The target is a DUF2849 domain-containing protein from Alphaproteobacteria: MTLQVYTASLLKEGLVAYLCIDTEGSYWSTDLNKAATAETDQAETLKSLAEQAERENIVIAAYAVDVELTENGTRPLENRERIRAYGPTITLPQSSDTKQAIVRAA

Starting antibody Fv, numbered sequentially along each chain: VH: QVQLQQSGAELVKPGASVKLSCKASGYTFTDYSMYWVKQRPGQGLEWIGEIIIRYDFTNFNEKFKSKATLTVDKSSSTAYMQLSSLTSEDSAVYYCTRSDKGAYWGQGTLVTVSA VL: DIQMTQSPASLSVSVGETVTITCRASENIDNKLAWYQQKQGKSPQLLVYAADNLFDGVPSRFSGSGSGTQYSLKINSLQSEDFGSYYCQHHSTLRSTFGGGTKLEIK

The predicted pose of the binder on its target:
């Protein structure tokens, strides 16, 4: 069973972001673990919201990414998408600072 | 004045399906999610899942993903849960509750699965 | 999924005593935790939300506390109407989980 999230680049910020949904509406977050996940039968809802965000100039280049849910969070199936989500592969011995952004659709 | 009015008790046979309803009033239905909760006799509460009503978007406890289907009728402000392939393990009271803070609960619907 | 471990499973206490019920989450839940009271045959009633916010109309003898993975509900000077079952609940963007419950009985 394939799970999907939607990713894009935030137009103003230039950051990699993921589509999220809550009771207040849709928004984009740099935190993949907050991303709305859909089975194939709900993927059209995510697609529609992502396309709307592109039309509203919130994001650019929105597309679906196949993921799996793990005990450590949402994990993209393709390596290039894991790199895109987490940045450079250079690893430090301890936690590095994380930059997070949340942008709500209008 | 917020009210969640659930449908009446159900007596059903194993293998059948049942559709439970939860009618909301006193607030804007599409502004909230609806949670569904199971409680077997003498047991604790189990979260089944939610439906984000504005988007018809559901999130499930993995245990219930193939058992329960959540839908809404926005025009009647009514949420539904269908339970399929019923077994004796599905005999329980089922609650709907509005997702904000947990202040508003339906009165519960008793489902009894009996041969 | 996040596990919620609630303790104790039951208590037998007298009116006037002070009771503490605990919930431990399997990971940090950032104060996204509620406490409910449930009387037999009734729906759950909200007591505390966001870990330490007392819901309107709930007596001040109830209080919530905690952070991270450890949370508590305290009932000071127990009254006869406080007997019943108590549940914690966590919720996140994608999931929610209840604790196993605590049955509070009169001694």
């Amino acid at each position: 069973m394939t799970l999907q999230v939607y990713t894009a680049s935030l137009l103003k910020e230039g950051l990699v972001a993921y589509l999220c949904i809550d009771t207040e509406g849709s928004y984009w977050s740099t935190d993949l673990n907050k991303a709305a996940t859909a089975e194939t039968d709900q993927a059209e809802t995510l697609k529609s919201l992502a396309e709307q965000a592109e039309r509203e100039n919130i994001v650019i280049a929105a597309y679906a990414v196949d993921v799996e849910l793990t005990e450590n969070g949402t994990r993209p199936l393709e390596n290039r998408e894991r790199i895109r989500a987490y940045g450079p592969t250079i690893t430090l011995p301890q936690s590095s600072d994380t930059k997070q952004a949340i942008v709500r659709a209008a | 004045q917020v009210q969640l009015q659930q449908s009446g008790a159900e007596l059903v046979k194993p293998g059948a399906s049942v559709k439970l309803s939860c009618k909301a009033s006193g607030y804007t239905f599409t502004d909230y999610s609806m949670y569904w909760v199971k409680q077997r006799p003498g047991q604790g509460l189990e979260w089944i899942g939610e439906i984000i009503i504005r988007y018809d978007f559901t999130n499930f406890n993995e245990k219930f993903k193939s058992k329960a289907t959540l839908t809404v009728d926005k025009s009647s402000s009514t949420a539904y849960m269908q339970l399929s392939s019923l077994t004796s393990e599905d005999s329980a009271v089922y609650y709907c509750t509005r997702s904000d803070k947990g202040a508003y609960w339906g009165q519960g619907t008793l489902v009894t699965v009996s041969a | 999924d996040i596990q919620m471990t609630q303790s104790p499973a039951s208590l037998s206490v007298s009116v006037g005593e002070t009771v503490t019920i605990t919930c431990r989450a399997s990971e940090n839940i950032d104060n996204k935790l509620a406490w409910y009271q449930q009387k037999q045959g009734k729906s759950p009633q909200l007591l505390v939300y966001a870990a330490d916010n007392l819901f309107d109309g709930v007596p001040s003898r109830f209080s919530g506390s905690g952070s991270g993975t450890q949370y508590s509900l305290k009932i000071n000077s127990l009254q006869s109407e406080d007997f019943g079952s108590y549940y914690c609940q966590h919720h996140s963007t994608l999931r929610s989980t209840f604790g196993g419950g605590t049955k509070l009985e009169i001694k």

All structures and changes in binding described here are computed predictions, not laboratory measurements.

Round 1 combines heavy-chain D31G/Y55A with light-chain L94G. Tyr55 lies against target Ile21, Gly25 and Leu49 and hydrogen-bonds to the Ser26 backbone, while Asp31 grazes target Thr23 and Leu94 grazes Asn33 and Ala35. The variant ranks lower than the start and is dropped. It has no reliable pose. Losing the tyrosine ring is a plausible cause, though the three mutations cannot be separated.

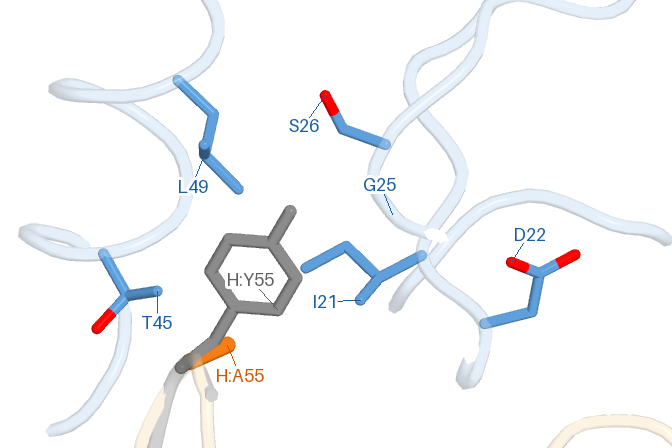
Heavy-chain Y55A laid onto the earlier pose near target Ile21, Gly25, Ser26 and Leu49, with the old side chain gray, the new one orange and the target blue. In every panel, a dashed line is a polar contact in that particular model; the text follows the consensus of the predictions, so the two can differ.

Round 2 makes heavy-chain F57I in CDR-H2, where the phenylalanine rests on target Ile21, Ala36, Gln42 and Leu46. The calculation disfavors it, so the starting design stays. The model cannot place the variant with confidence; a shorter, branched side chain probably covers this largely nonpolar patch less well than a flat ring.

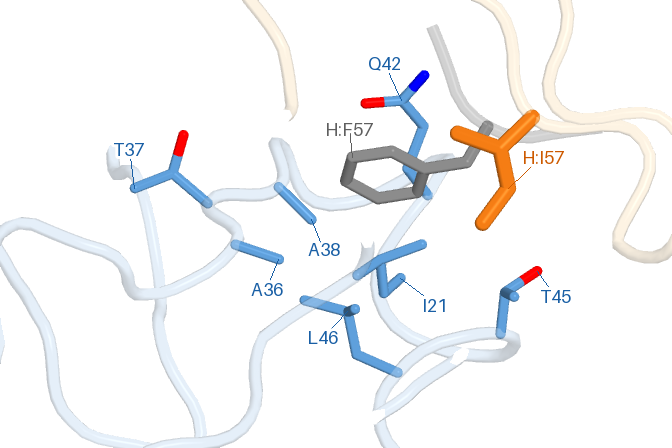
Heavy-chain F57I beside target Ile21, Ala36, Gln42 and Leu46.

Round 3 tries heavy-chain D100K, at a CDR-H3 aspartate with no consistent target contact. This is predicted to strengthen binding and becomes the best design so far. Lys100 leans on target Thr23 and forms a salt bridge with Glu24. The likely gain comes from putting a positive charge, instead of a negative one, beside an acidic loop.

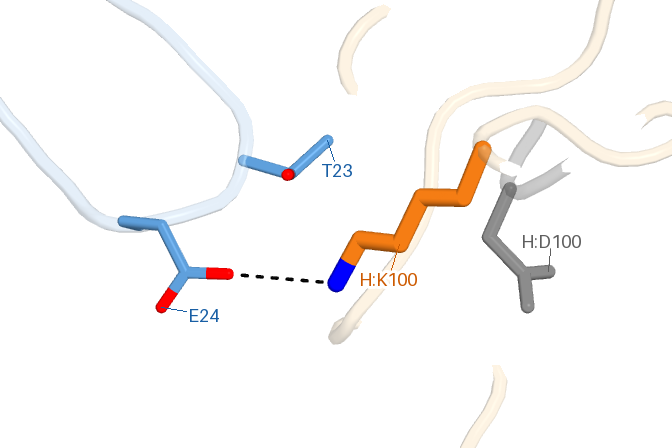
Heavy-chain D100K with target Thr23 and Glu24.

Round 4 introduces light-chain L94E, replacing a CDR-L3 leucine that now sits against target Lys34 and Ala35. It scores far below the best design so far and is discarded. No dependable pose emerges. Despite the nearby lysine, the cost of partly burying a carboxylate may outweigh any charge pairing.

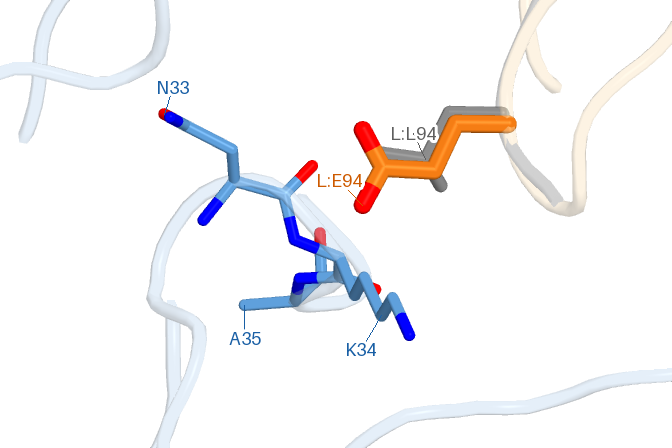
Light-chain L94E laid onto the earlier pose, with target Asn33, Lys34 and Ala35.

Round 5 makes heavy-chain I52V, at a CDR-H2 residue in contact with target Ile21 and Asp22. The variant ranks far worse, and Ile52 stays. Its placement is uncertain, but the result suggests that, in this design, nothing compensates for the packing lost with one carbon.

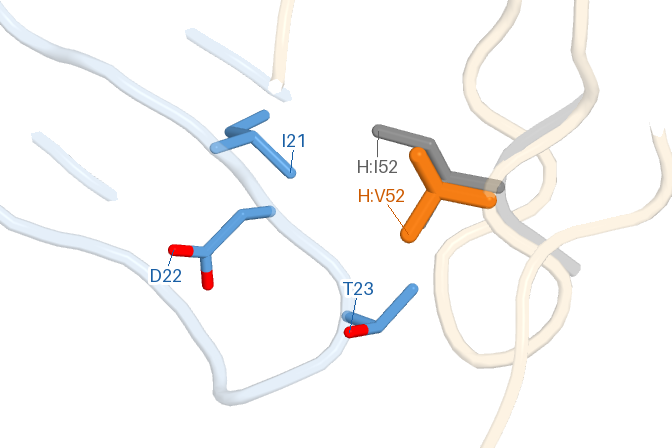
Heavy-chain I52V near target Ile21, Asp22 and Thr23.

Round 6 tests heavy-chain S33G in CDR-H1, where the serine only brushes target Thr23. The ranking is essentially unchanged, and the mutation is not kept. Glycine brushes Thr23 too, so the serine side chain seems to add little at this stage. Elsewhere, heavy-chain Tyr55 regains contact with target Leu49, and heavy-chain Lys65 stops packing against Glu39.

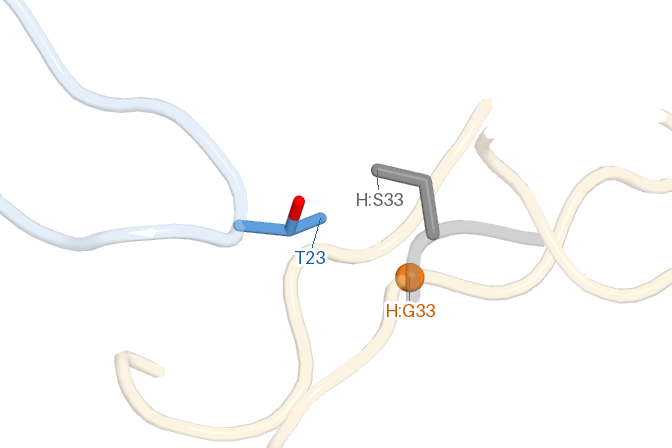
Heavy-chain S33G next to target Thr23.

Round 7 brings in heavy-chain I52R/D56T/F57T. Ile52 contacts target Ile21 and Asp22, Asp56 grazes Gln42, and Phe57 covers Ile21, Ala36, Ala38, Gln42 and Leu46. The combination is strongly disfavored by the calculation and set aside. Without a trustworthy pose, the likeliest reading is that two hydrophobic partners of Ile21 have been exchanged for polar ones.

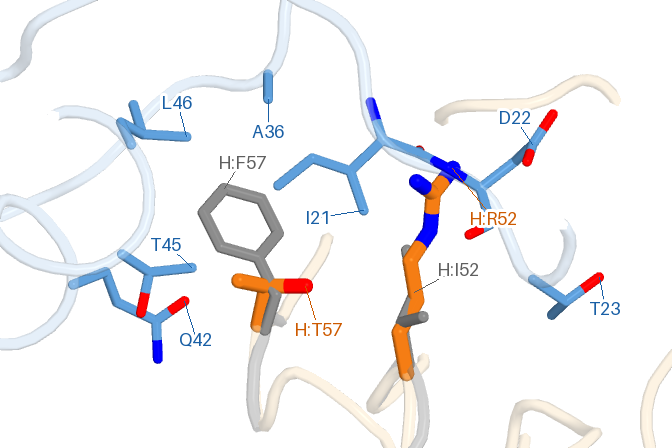
Heavy-chain I52R/F57T laid onto the earlier pose, with target Ile21, Asp22, Gln42 and Leu46.

Round 8 pairs heavy-chain Y32Q with light-chain R95L. The tyrosine lightly touches target Thr23, as the arginine does Leu69. The pair ranks far lower and is dropped. The model settles on no clear pose, and such marginal contacts do not explain so large a fall.

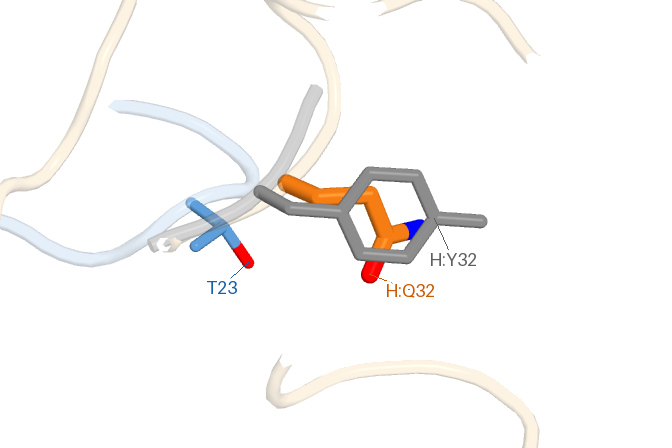
Heavy-chain Y32Q beside target Thr23.

Round 9 joins heavy-chain I52V/T58K to light-chain T93N. Ile52 lies against target Ile21 and Asp22, the Thr58 backbone hydrogen-bonds to Gln42, and Thr93 skims Ile21, Tyr27 and Lys34. The variant scores above the best design so far, and all three mutations carry forward.

Val52 keeps the Ile21 contact, Lys58 keeps the backbone bond, and Asn93 settles against Lys34. Heavy-chain Tyr55 reaches target Leu49, light-chain Leu94 reaches Ile21, and heavy-chain Ser99 takes over from Lys100 against Thr23. Since I52V alone ranks far worse, one or both companions apparently offset it, perhaps through this repacking.

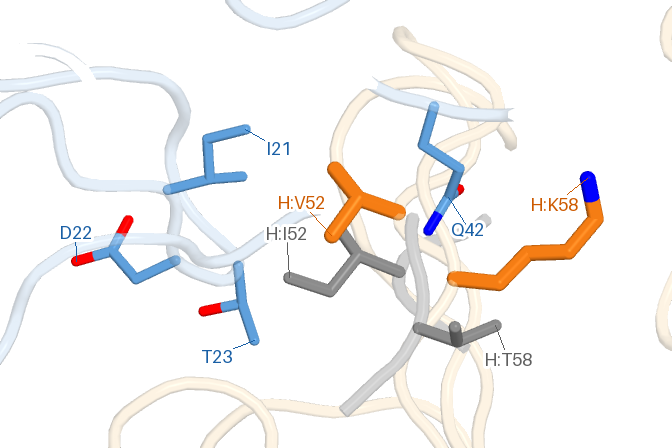
Heavy-chain I52V/T58K with target Ile21, Asp22, Thr23 and Gln42.

Round 10 makes heavy-chain Y32V, at the tyrosine that grazes target Thr23. The calculation favors it, giving a new best design so far. Valine also merely grazes Thr23, but heavy-chain Ser33 gains a backbone-to-backbone hydrogen bond with that residue, and light-chain Leu94 now rests against it. Heavy-chain Tyr55 adds a hydrogen bond to target Ser26, while the salt bridge from heavy-chain Lys100 to Glu24 disappears. The smaller side chain probably helps indirectly, letting the target loop seat more closely.

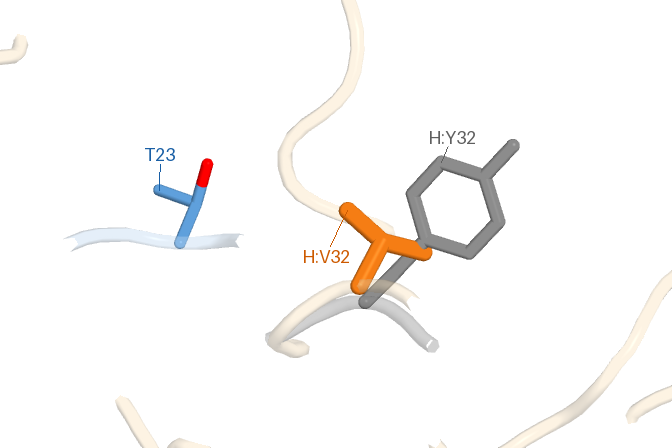
Heavy-chain Y32V beside target Thr23.

Round 11 tries heavy-chain E50Q/Y55F. Glu50 just reaches target Thr23; Tyr55 lies across Ile21, Gly25, Ser26 and Leu49 and hydrogen-bonds to Ser26. The pair is predicted to weaken binding greatly and is rejected. Gln50 still grazes Thr23, and Phe55 keeps the ring contacts but loses the hydrogen bonding. Thr23 also loses its bond to heavy-chain Ser33 and its packing with heavy-chain Ser99 and light-chain Leu94. The missing hydroxyl is a likely cause, though E50Q may contribute.

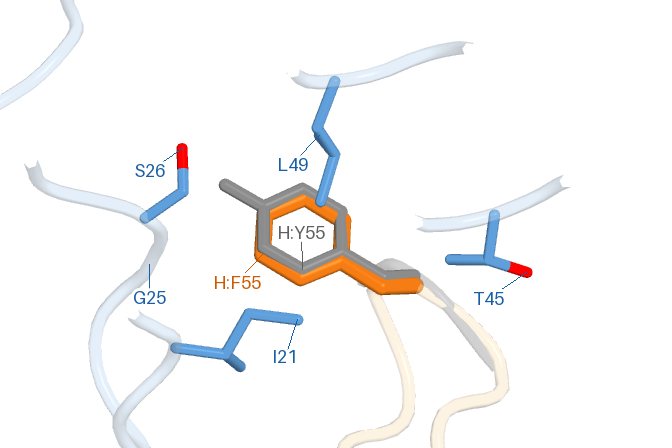
Heavy-chain Y55F among target Ile21, Gly25, Ser26 and Leu49.

Round 12 combines heavy-chain R54K with light-chain F55Y. Arg54 hydrogen-bonds to the backbone of target Glu24, and the light-chain phenylalanine has no lasting target contact. This variant ranks higher, and both mutations are kept. Lys54 makes the same bond and the new tyrosine likewise has no stable contact, so the contacts leave the gain unexplained.

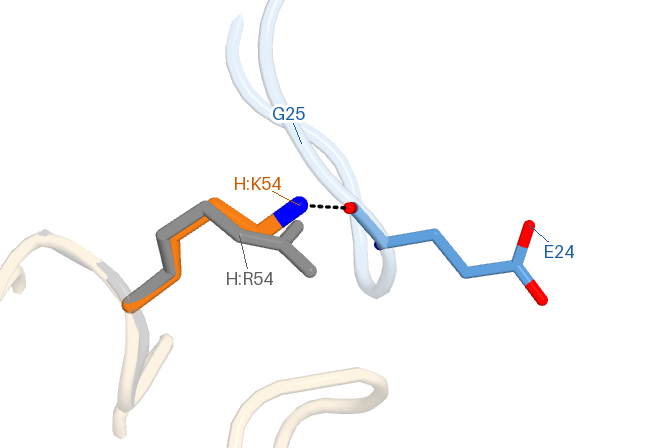
Heavy-chain R54K with target Glu24 and Gly25.

Round 13 tests heavy-chain V32H, where valine skims target Thr23 and Glu24. It ranks worse, so Val32 stays. His32 skims only Thr23. Heavy-chain Lys100 recovers its salt bridge to Glu24, but heavy-chain Lys54 loses its bond to that residue's backbone. Like tyrosine, histidine may be too bulky for the loop to seat well.

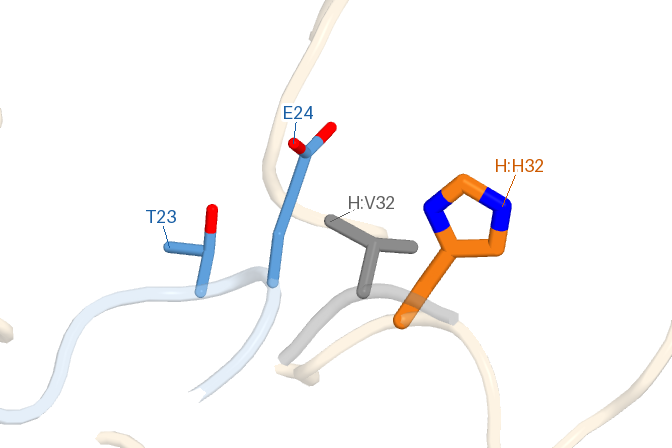
Heavy-chain V32H near target Thr23 and Glu24.

Round 14 puts heavy-chain I53T together with light-chain H91K/L94I. Ile53 has no consistent target contact, His91 brushes target Thr23, and Leu94 lies along Ile21, Asp22 and Thr23. The variant scores far below the best design so far and is dropped.

Neither Thr53 nor Lys91 holds a contact, and Ile94 meets target Leu69 instead. Heavy-chain Ser33, Lys54 and Ser99 lose their bonds or packing at Thr23 and Glu24, while new contacts form with target Tyr27, Ala36 and Gln42. The binder seems to shift away from the loop, though no single mutation can be blamed.

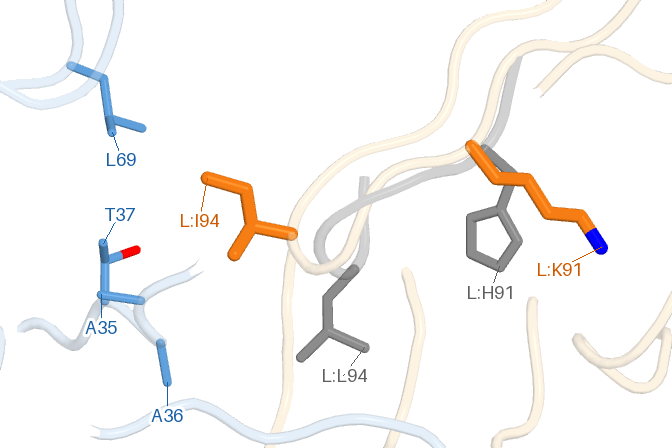
Light-chain H91K/L94I, with the old binder laid onto the new pose, near target Ala35, Ala36, Thr37 and Leu69.

Round 15 pairs heavy-chain S33G with light-chain L94I. Ser33 now both touches target Thr23 and bonds to its backbone, and Leu94 spans Ile21 to Thr23. The calculation strongly disfavors the pair, and neither is kept. Gly33 only grazes Thr23, and Ile94 only grazes Ala35 and Ala36. Heavy-chain Lys54 loses its bond to target Glu24, and added contacts at Asp22, Tyr27 and Ala36 do not compensate. Isoleucine, branching nearer the backbone, may fit poorly, and glycine may loosen CDR-H1.

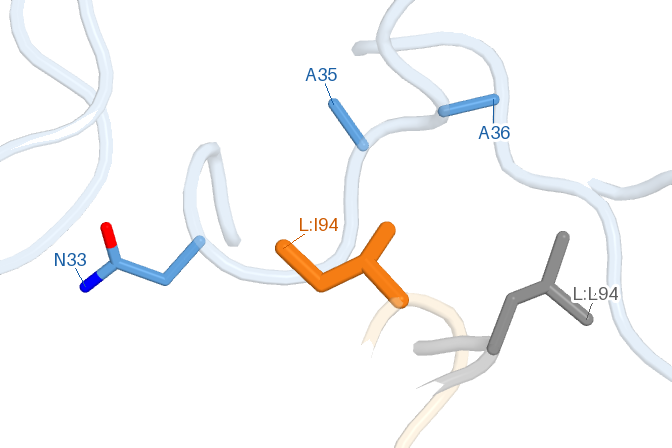
Light-chain L94I, with the old binder laid onto the new pose, near target Asn33, Ala35 and Ala36.

Round 16 combines heavy-chain V32H/S33G with light-chain D52S. Val32 skims target Thr23 and Glu24, Ser33 packs and bonds with Thr23, and Asp52 has no stable contact. It ranks lower, leaving the best design so far in place. His32 and Gly33 only brush Thr23, and Ser52 gains no contact. Heavy-chain Phe57 reaches target Ala36 and the heavy-chain Lys100 salt bridge returns, but heavy-chain Lys54 loses its Glu24 bond and light-chain Leu94 leaves Thr23. Poorer seating of the loop is again the likely cause.

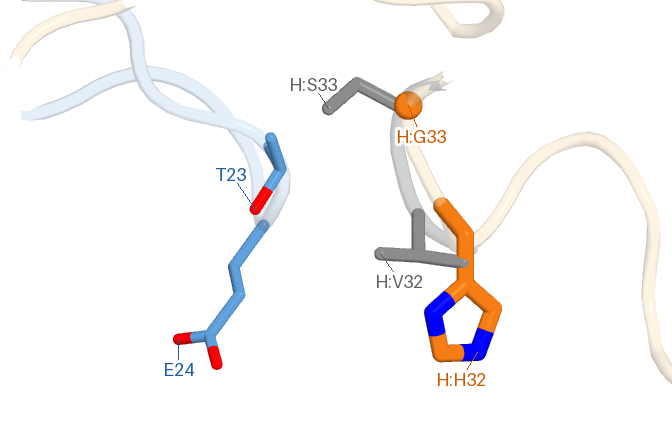
Heavy-chain V32H/S33G with target Thr23 and Glu24.

The overall best is the round 12 design, carrying heavy-chain Y32V/I52V/R54K/T58K/D100K and light-chain F55Y/T93N. It ranks far above the start, and its interface is predicted with confidence.

Final sequence: VH: QVQLQQSGAELVKPGASVKLSCKASGYTFTDVSMYWVKQRPGQGLEWIGEIVIKYDFKNFNEKFKSKATLTVDKSSSTAYMQLSSLTSEDSAVYYCTRSKKGAYWGQGTLVTVSA VL: DIQMTQSPASLSVSVGETVTITCRASENIDNKLAWYQQKQGKSPQLLVYAADNLYDGVPSRFSGSGSGTQYSLKINSLQSEDFGSYYCQHHSNLRSTFGGGTKLEIK

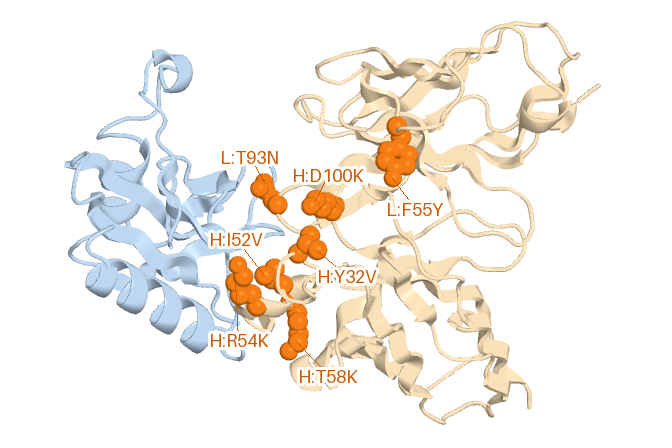
The final complex, with the target pale blue, the binder pale orange and side chains that differ from the start as orange spheres.

The predictions favor a binder that surrounds target Ile21 with nonpolar side chains: an aromatic ring at heavy-chain 57 that also reaches Leu46, a tyrosine at heavy-chain 55 that also bonds to Ser26, an aliphatic residue at heavy-chain 52, and leucine at light-chain 94. Valine at heavy-chain 52 is favored only in the company of heavy-chain T58K and light-chain T93N.

They also favor a close fit to the target's Thr23 and Glu24 loop. On the heavy chain, this means a compact Val32, Ser33 and Ser99 against Thr23, and Lys54 bonding to the Glu24 backbone. Lysine ranks above aspartate at heavy-chain 100, although its salt bridge is absent from the final interface. Farther along, the heavy-chain Lys58 backbone bonds to target Gln42, and heavy-chain Lys65 pairs with Glu39.

The changes to avoid, several seen only in combination, are removing the rings at heavy-chain 55 and 57 or the Tyr55 hydroxyl, placing charges at heavy-chain 52 or light-chain 94, adding bulk at heavy-chain 32, and replacing light-chain Leu94, even with isoleucine.